Target, a response regulator from a Betaproteobacteria bacterium: MRVLVIEDNVDLRDYLRLALESQEYEVFTARNGQEALGYLNGHPVDVVLTDLFMPEMDGIETISTVRKQFPSVRVVAMSGRPGVDYLSVARELGVACTLRKPFEIDELLAALKNLQP

Starting binder, a nanobody (VHH): QVQLQESGGGLVQAGGSLRLSCAASGRTSGTFAMGWFRKAPGKEREFVAAIYLASSRIYYADSVKGRFAFSRDNAKNTVYLQMNSLKPEDTAVYYCVAIRAVDVDPDKPNAYQYWGQGTQVTVSS

Here is the predicted structure of the unmutated complex.
Amino acid sequence: MRVLVIEDNVDLRDYLRLALESQEYEVFTARNGQEALGYLNGHPVDVVLTDLFMPEMDGIETISTVRKQFPSVRVVAMSGRPGVDYLSVARELGVACTLRKPFEIDELLAALKNLQP
Amino acid sequence: QVQLQESGGGLVQAGGSLRLSCAASGRTSGTFAMGWFRKAPGKEREFVAAIYLASSRIYYADSVKGRFAFSRDNAKNTVYLQMNSLKPEDTAVYYCVAIRAVDVDPDKPNAYQYWGQGTQVTVSS
Repeated sequence: MRVLVIEDNVDLRDYLRLALESQEYEVFTARNGQEALGYLNGHPVDVVLTDLFMPEMDGIETISTVRKQFPSVRVVAMSGRPGVDYLSVARELGVACTLRKPFEIDELLAALKNLQP
Repeated sequence: QVQLQESGGGLVQAGGSLRLSCAASGRTSGTFAMGWFRKAPGKEREFVAAIYLASSRIYYADSVKGRFAFSRDNAKNTVYLQMNSLKPEDTAVYYCVAIRAVDVDPDKPNAYQYWGQGTQVTVSS
């Protein structure tokens, strides 16, 4: 299963890549939604894992665009900040799974396992 | 599920050095970050240093930059805190901390799921 991780924080991006690669996923990374959409235009991806808090591009806008332009790509959304419930908005956009930070890595791995054919 | 065991604390004169060790055991795969906090009597827990294990980036509190050095030994699941030029203000119980949860705030104590028992560091004038 091919996973595109969208995360602007290098520490979290590297962590997610290594954790998923250790589970034999084929992993690609992007620093923001614009870079991710560029990648999706040229490469097949099964799942997008995206953080909703990215300074250059709204994570909600990224999900909306992926759902519209790449409807076969499933989305897993992550959010860490209290206040506005961005995960509820992401669920209304039809993401396959939502994860509220902090979450155990095993929760992400279980979510991805449930998305495998 | 992660167990953390600190060692290396003790009594030292001002200007002296100590090296703290923290050995991690149990379910350590997938650990996001490890670090050190300290608590002095009458004060809140204070961030000292942390490492993101995947990127190897290290963060220090301003109060210890240039004096403390964080390192790790992956083969032993162990992190170290080399503390140099110690001051009486560094007197505290030092706690090793770890997080397996996905989070990005390494200087906040509520980000960390696992805490060691603590090791006392006392710096005499």

The site combines a helical stretch of the target, including Asp11, Leu12, Asp14 and Tyr15, with the loop around its Phe103 and Glu104 and the next helix, which carries Asp106. It mixes acidic and hydrophobic side chains, and all three of the binder's CDR loops reach it. Numbering is sequential along each chain and follows no antibody scheme. All structures and effects on binding here are computed, not measured.

## Trial 1: position 55

Against the running best, here the starting design, tyrosine in place of Ser55 is predicted to leave a much poorer binder. The serine, in CDR2, sits against target Asp11 and hydrogen bonds to it. The variant has no reliable pose, possibly because the ring is too bulky for so close an approach.

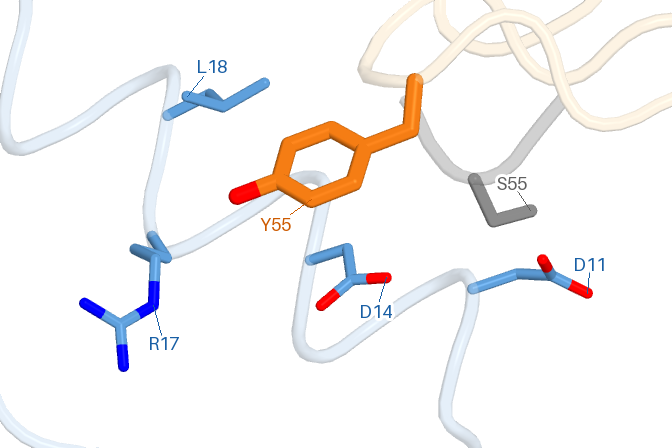
Tyrosine in place of Ser55 near target Asp11, Asp14 and Leu18, with the old side chain gray, the new one orange and the target's residues blue. Only one of the repeated predictions is pictured each time, with dashes for its possible hydrogen bonds; the text follows the consensus of the predictions, so the two can differ.

## Trial 2: positions 52, 102 and 114

With lysine in place of Tyr52, tryptophan in place of Val102 and tryptophan in place of Tyr114, the variant is predicted to bind far less strongly. Tyr52 rests on target Asp11, while Tyr114 only grazes target Glu104. Val102, in CDR3, lies against target Leu12 and Phe103 and pairs backbone to backbone with the latter. Tryptophan might crowd that pairing, but no dependable pose emerges to test the idea.

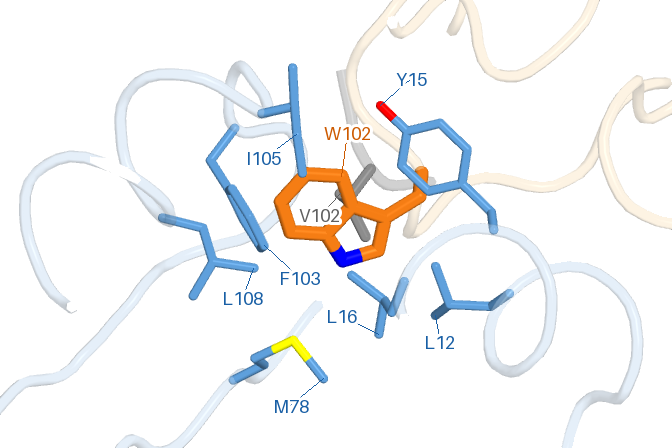
Tryptophan in place of Val102, laid onto the earlier design's pose, near target Leu12, Tyr15 and Phe103.

## Trial 3: positions 27, 32 and 55

Histidine in place of Arg27, leucine in place of Phe32 and leucine in place of Ser55 give a looser predicted grip. The variant's placement is uncertain. It gives up the arginine that forms a salt bridge with target Asp106, the ring that covers target Leu12 and Tyr15, and the hydroxyl that bonds to target Asp11. Any of these could matter.

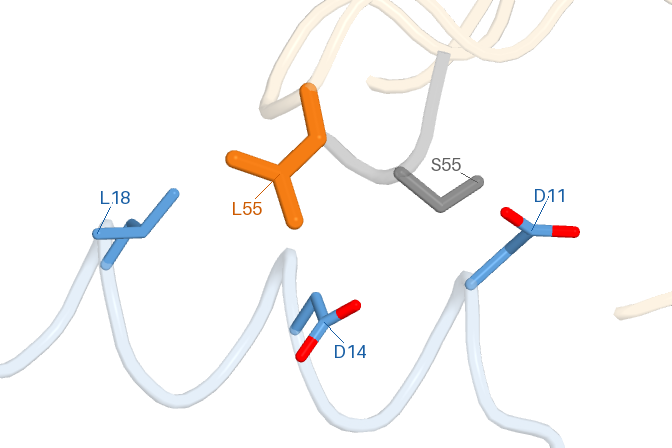
Leucine in place of Ser55 near target Asp11, Asp14 and Leu18.

## Trial 4: position 111

With glutamate in place of Ala111, the binder's modelled hold is essentially unchanged. Neither side chain makes lasting contact with the target, which probably explains why the added charge is tolerated. The starting design remains the running best.

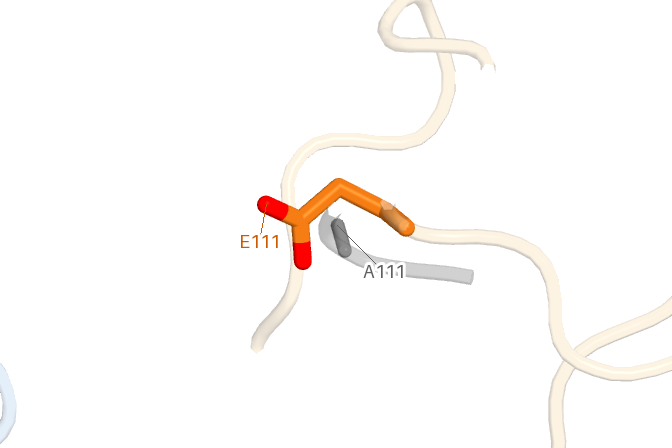
Glutamate in place of Ala111, with no target residue close enough to draw.

## Trial 5: positions 30, 52 and 100

Proline in place of Gly30, aspartate in place of Tyr52 and asparagine in place of Arg100 are predicted to leave a much poorer binder. No convincing pose is found. Proline may distort the backbone that hydrogen bonds to target Tyr15, aspartate may repel target Asp11, and asparagine cannot keep the arginine's salt bridges to target Glu104 and Asp106.

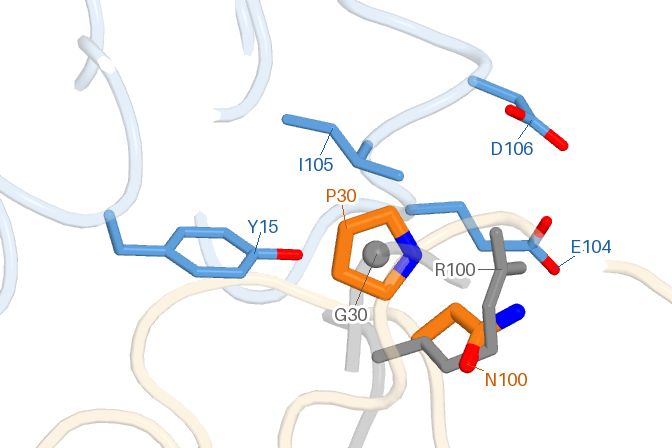
Asparagine in place of Arg100 and proline in place of Gly30 near target Tyr15, Glu104 and Asp106.

## Trial 6: position 30

With tyrosine in place of Gly30, the variant seems in the model to bind more strongly than the running best. The backbone hydrogen bond from this CDR1 position to target Tyr15 survives. The new side chain settles against target Tyr15, Ala19, Ile105 and Leu109 and hydrogen bonds to target Ser22 and Gln23. Tyrosine appears to suit a hydrophobic patch with a polar rim, which glycine leaves unused. Tyr30 is carried forward.

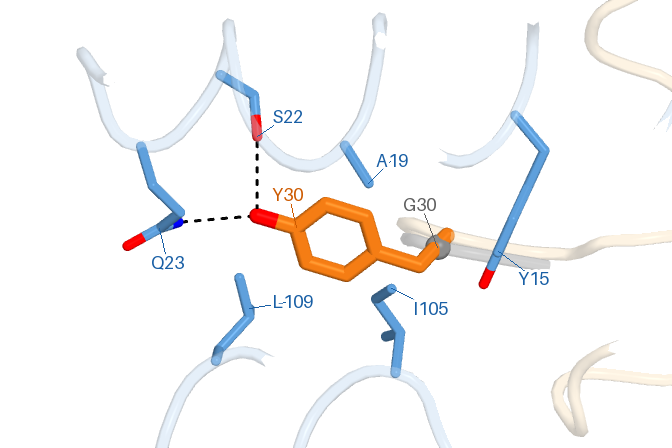
Tyrosine in place of Gly30 among target Tyr15, Ala19, Ser22, Gln23, Ile105 and Leu109.

## Trial 7: positions 57, 101 and 102

The predicted grip is far looser with valine in place of Arg57, isoleucine in place of Ala101 and leucine in place of Val102. Valine cannot reproduce the arginine's salt bridge with target Asp11. The other two substitutions add bulk where Ala101 skims the target loop and Val102 bonds to target Phe103. Without a settled pose, the cause stays open.

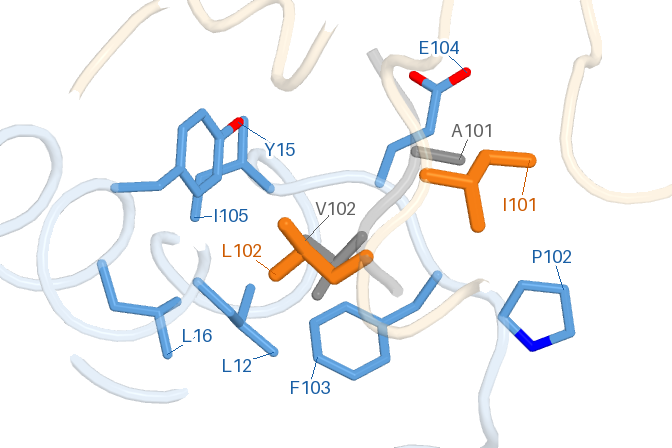
Leucine in place of Val102 and isoleucine in place of Ala101 near target Leu12, Tyr15 and Phe103.

## Trial 8: positions 32, 55 and 101

With tyrosine in place of Phe32, threonine in place of Ser55 and leucine in place of Ala101, the computed hold is about the same. Tyr32 covers target Leu12 and Tyr15 as phenylalanine does. Thr55 keeps the hydrogen bond to target Asp11 and also reaches target Val10 and Asp14. Leu101 lies against target Phe103 and Glu104, though binder Val102 loses touch with target Leu12. The added contacts bring no net gain, and none of these substitutions is kept.

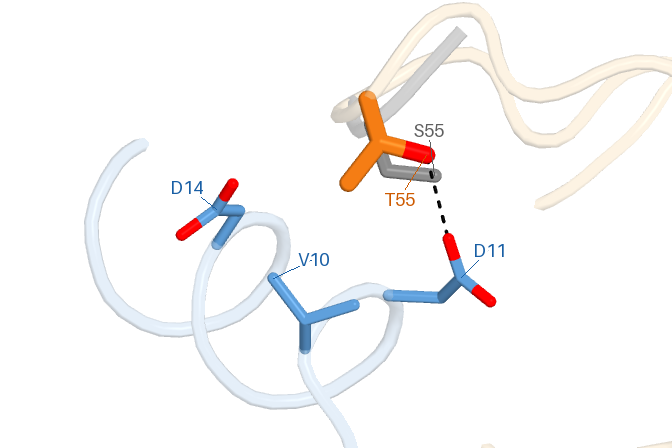
Threonine in place of Ser55 near target Val10, Asp11 and Asp14.

## Trial 9: positions 31, 59 and 100

Isoleucine in place of Thr31, threonine in place of Tyr59 and serine in place of Arg100 are predicted to leave binding about unchanged. Position 31 only brushes target Tyr15 either way, and position 59 loses a marginal contact with target Asp11. Ser100 trades the salt bridge with target Glu104 for a hydrogen bond, suggesting that the charge is dispensable here. Binder Tyr30 also loses its packing with target Tyr15 and its bond to target Ser22. The running best stands.

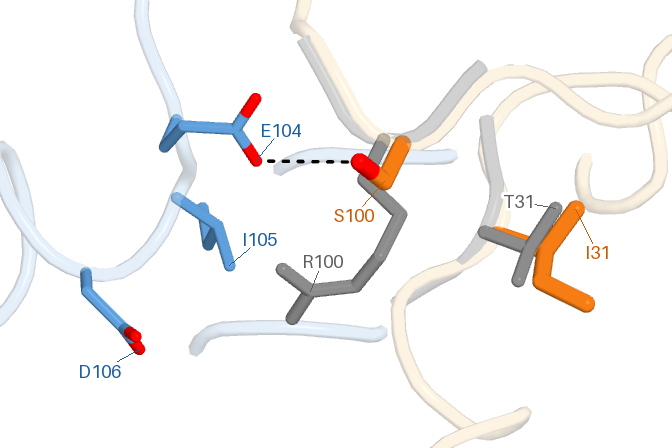
Serine in place of Arg100 and isoleucine in place of Thr31, with target Glu104, Ile105 and Asp106.

## Trial 10: positions 32, 100 and 102

The variant with tyrosine in place of Phe32, serine in place of Arg100 and asparagine in place of Val102 is expected to bind far less strongly. Tyr32 retains the ring's contacts, and Ser100 again bonds to target Glu104. Asn102, however, leaves target Leu12, Tyr15 and Phe103 for target Pro102, and the backbone bond to target Phe103 passes to binder Ala101. Since the first two substitutions were tolerated in other combinations, the likeliest cause is a polar side chain at a hydrophobic spot.

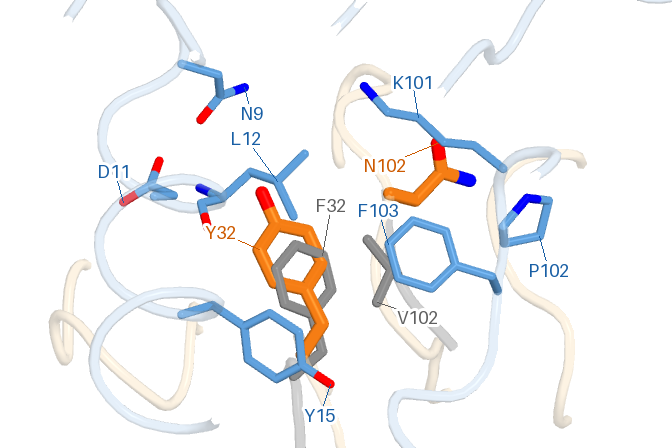
Asparagine in place of Val102 and tyrosine in place of Phe32 near target Leu12, Tyr15, Pro102 and Phe103.

## Trial 11: positions 55, 57 and 102

Tyrosine in place of Ser55, leucine in place of Arg57 and phenylalanine in place of Val102 make the predicted grip much looser. The variant cannot be placed with confidence. It replaces both the serine and the arginine that bond to target Asp11, and puts a ring where valine fits beside target Phe103. Tyr55 was damaging alone in trial 1, so this says little about the other two.

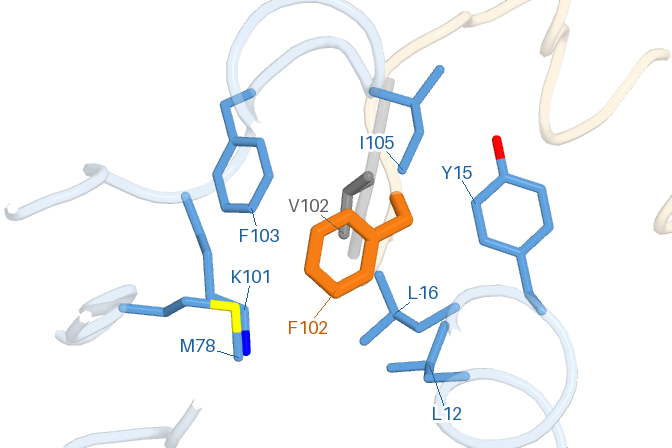
Phenylalanine in place of Val102 near target Leu12, Tyr15 and Phe103.

## Trial 12: positions 32, 59 and 101

With tryptophan in place of Phe32, arginine in place of Tyr59 and leucine in place of Ala101, the modelled hold is much stronger. Trp32 spans target Asp11 as well as Leu12 and Tyr15, and Leu101 rests on target Phe103 and Glu104. Arg59 has no stable contact, although its charge may suit the acidic surroundings. Elsewhere, binder Tyr30, Arg100 and Val102 lose their respective packing with target Tyr15, salt bridge with Glu104 and packing with Leu12.

Broader coverage by tryptophan is a plausible reason for the gain, especially as Leu101 was part of a neutral variant in trial 8, but no substitution is isolated. All three are carried forward.

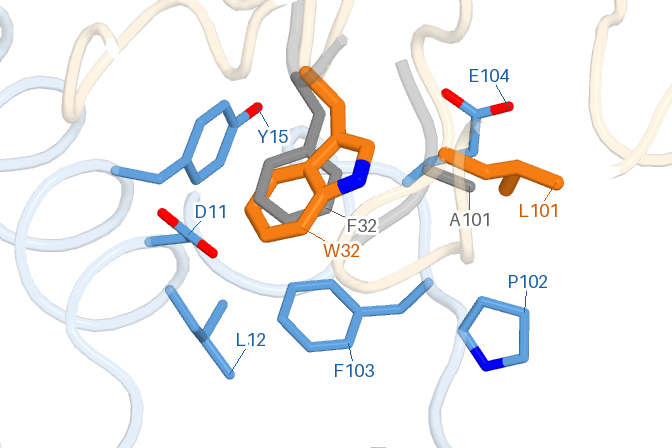
Tryptophan in place of Phe32 and leucine in place of Ala101 near target Asp11, Leu12, Tyr15, Phe103 and Glu104.

## Trial 13: positions 55, 100 and 104

Against the running best, aspartate in place of Ser55, isoleucine in place of Arg100 and methionine in place of Val104 are predicted to leave a far poorer binder. No trustworthy pose results. Arg100 has only light contacts at this stage, and Val104 leans on target Pro102. Ser55 sits against target Asp11 and Asp14, so repulsion of the new aspartate is a reasonable suspect.

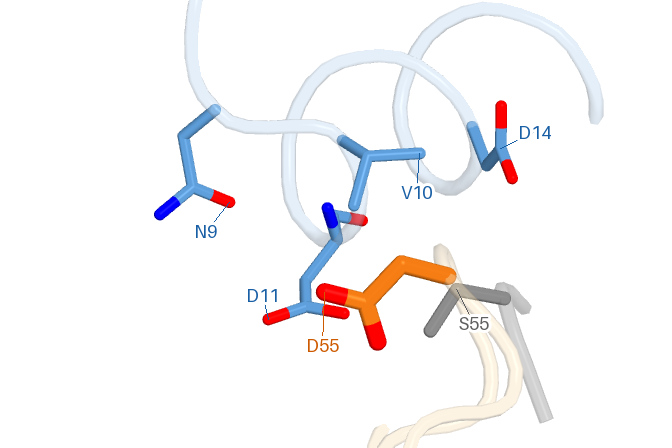
Aspartate in place of Ser55, laid onto the earlier design's pose, near target Asp11 and Asp14.

## Trial 14: positions 54, 59 and 104

With leucine in place of Ala54, tyrosine in place of Arg59 and alanine in place of Val104, predicted binding is about as strong as before. Alanine at 54 touches target Asp14 and Tyr15, whereas leucine reaches the more hydrophobic group of Tyr15, Leu18 and Ala19. Tyr59 hydrogen bonds to target Asp11 as binder Ser55 stops doing so, and binder Arg57 gains a salt bridge with target Asp14. Ala104 largely withdraws from target Pro102. Gains and losses may cancel, and the variant is not kept.

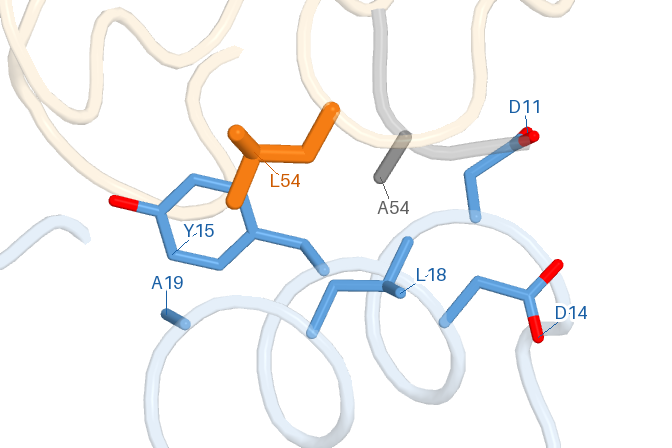
Leucine in place of Ala54 near target Asp14, Tyr15, Leu18 and Ala19.

## Trial 15: position 55

Histidine in place of Ser55 gives a far looser computed grip. Like serine, it hydrogen bonds to target Asp11 and lies against target Asp11 and Asp14, and binder Arg100 even regains its salt bridge with target Glu104. The contacts do not explain the drop, though tyrosine's result here also hints that rings fit badly.

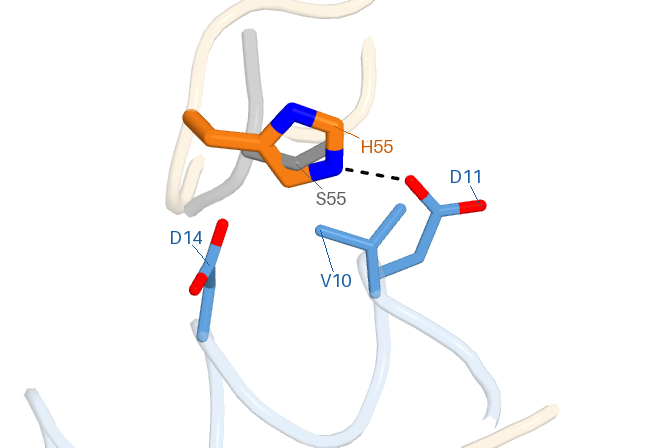
Histidine in place of Ser55 near target Val10, Asp11 and Asp14.

## Trial 16: positions 54, 104 and 106

With leucine in place of Ala54, alanine in place of Val104 and isoleucine in place of Pro106, the predicted hold is stronger. Leu54 again covers target Tyr15, Leu18 and Ala19, and Ala104 only grazes target Pro102. Binder Tyr52 takes over from Ser55 in hydrogen bonding to target Asp11, while binder Arg57 adds contact with target Val10 and a salt bridge with target Asp14.

This variant differs from that of trial 14 only in keeping Arg59 and adding Ile106. Neither proline nor isoleucine at 106 steadily touches the target, so any effect there is probably indirect, perhaps through the shape of CDR3. All three substitutions are carried forward.

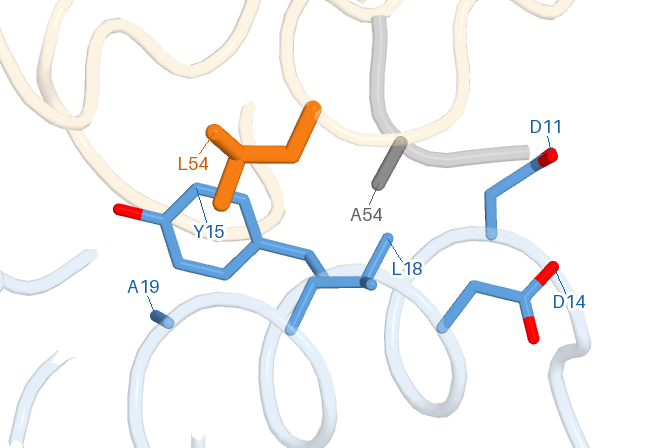
Leucine in place of Ala54 with target Asp11, Asp14, Tyr15, Leu18 and Ala19.

## Trial 17: position 103

Serine in place of Asp103 is predicted to leave a much poorer binder. The aspartate, in CDR3, lies against target Leu12 and Lys101 and forms a salt bridge with the lysine. Serine, shorter and uncharged, hardly reaches either. Binder Trp32, Tyr52 and Leu54 also lose contacts, while Ser55 and Val102 recover some. The missing charge pair is the most likely cause.

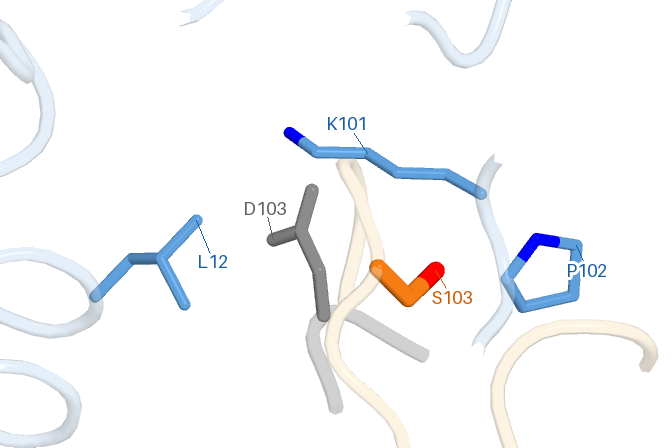
Serine in place of Asp103 near target Leu12, Lys101 and Pro102.

## Trial 18: positions 54, 55 and 101

With phenylalanine in place of Leu54, proline in place of Ser55 and tyrosine in place of Leu101, the variant is expected to bind far less strongly. Phe54 keeps target Tyr15 and Leu18 and gains a backbone bond to the former, but loses target Ala19. Pro55 presses on target Asp14 and Leu18, which serine only skims, and Tyr101 meets the same loop residues as leucine. Binder Tyr52 loses its hydrogen bond to target Asp11, perhaps because CDR2 is reshaped, but these modest shifts do not clearly account for so large a drop.

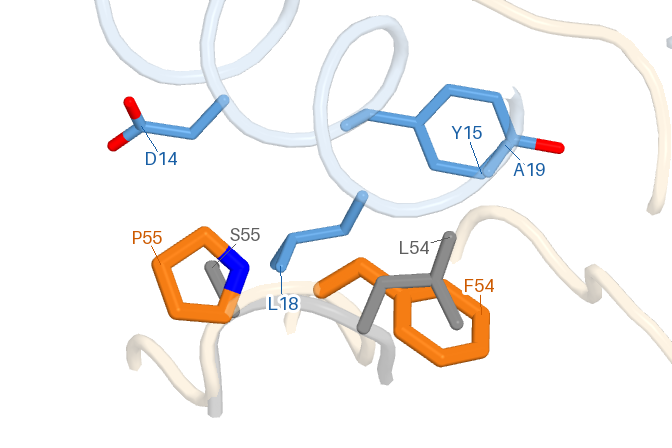
Phenylalanine in place of Leu54 and proline in place of Ser55 near target Asp14, Tyr15, Leu18 and Ala19.

## The final design

The best design overall comes from trial 16 and is predicted to bind far better than the start, with a confidently modelled interface. It carries Tyr30, Trp32, Leu54, Arg59, Leu101, Ala104 and Ile106. In its final model, Arg59 does form a salt bridge with target Asp11, and Arg100 pairs with target Glu104.

Final sequence: QVQLQESGGGLVQAGGSLRLSCAASGRTSYTWAMGWFRKAPGKEREFVAAIYLLSSRIRYADSVKGRFAFSRDNAKNTVYLQMNSLKPEDTAVYYCVAIRLVDADIDKPNAYQYWGQGTQVTVSS

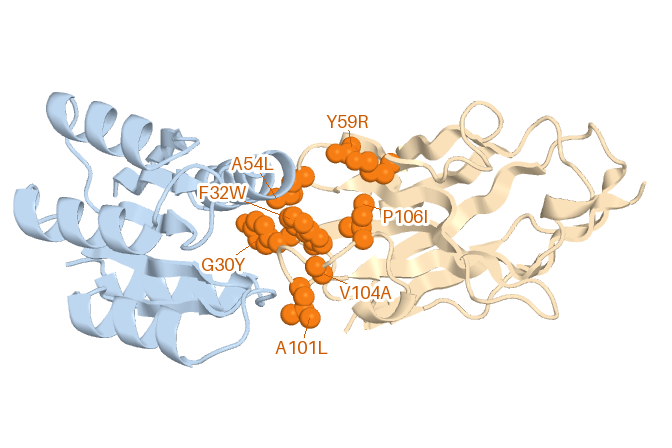
The whole final complex, with the target pale blue, the binder pale orange and the side chains that differ from the start as orange spheres.

## What this target wants

The predictions favor broad coverage of the hydrophobic surface around target Tyr15. The clearest gain from a single substitution is binder Tyr30, which meets target Ala19 and Ile105 and hydrogen bonds to Ser22 and Gln23. Binder Trp32, over target Leu12 and Tyr15, and Leu54, over target Leu18 and Ala19, extend the coverage, though both arrive with other substitutions.

Along the target loop, they favor leucine at binder position 101 and a compact hydrophobic valine at 102, paired with the backbone of target Phe103. Every variant that replaces this valine fares much worse, although none changes it alone. Binder position 103 is best kept acidic, opposite target Lys101.

The target's acidic residues are met by binder Tyr52, Arg57 and Arg59 around Asp11 and Asp14, and by binder Arg27 at Asp106. Binder Arg100 appears more replaceable. At binder position 55, the predictions favor a small hydroxyl side chain, serine or threonine. They argue against rings there and, less directly, against acidic side chains facing target Asp11 or bulky or polar replacements for binder Val102.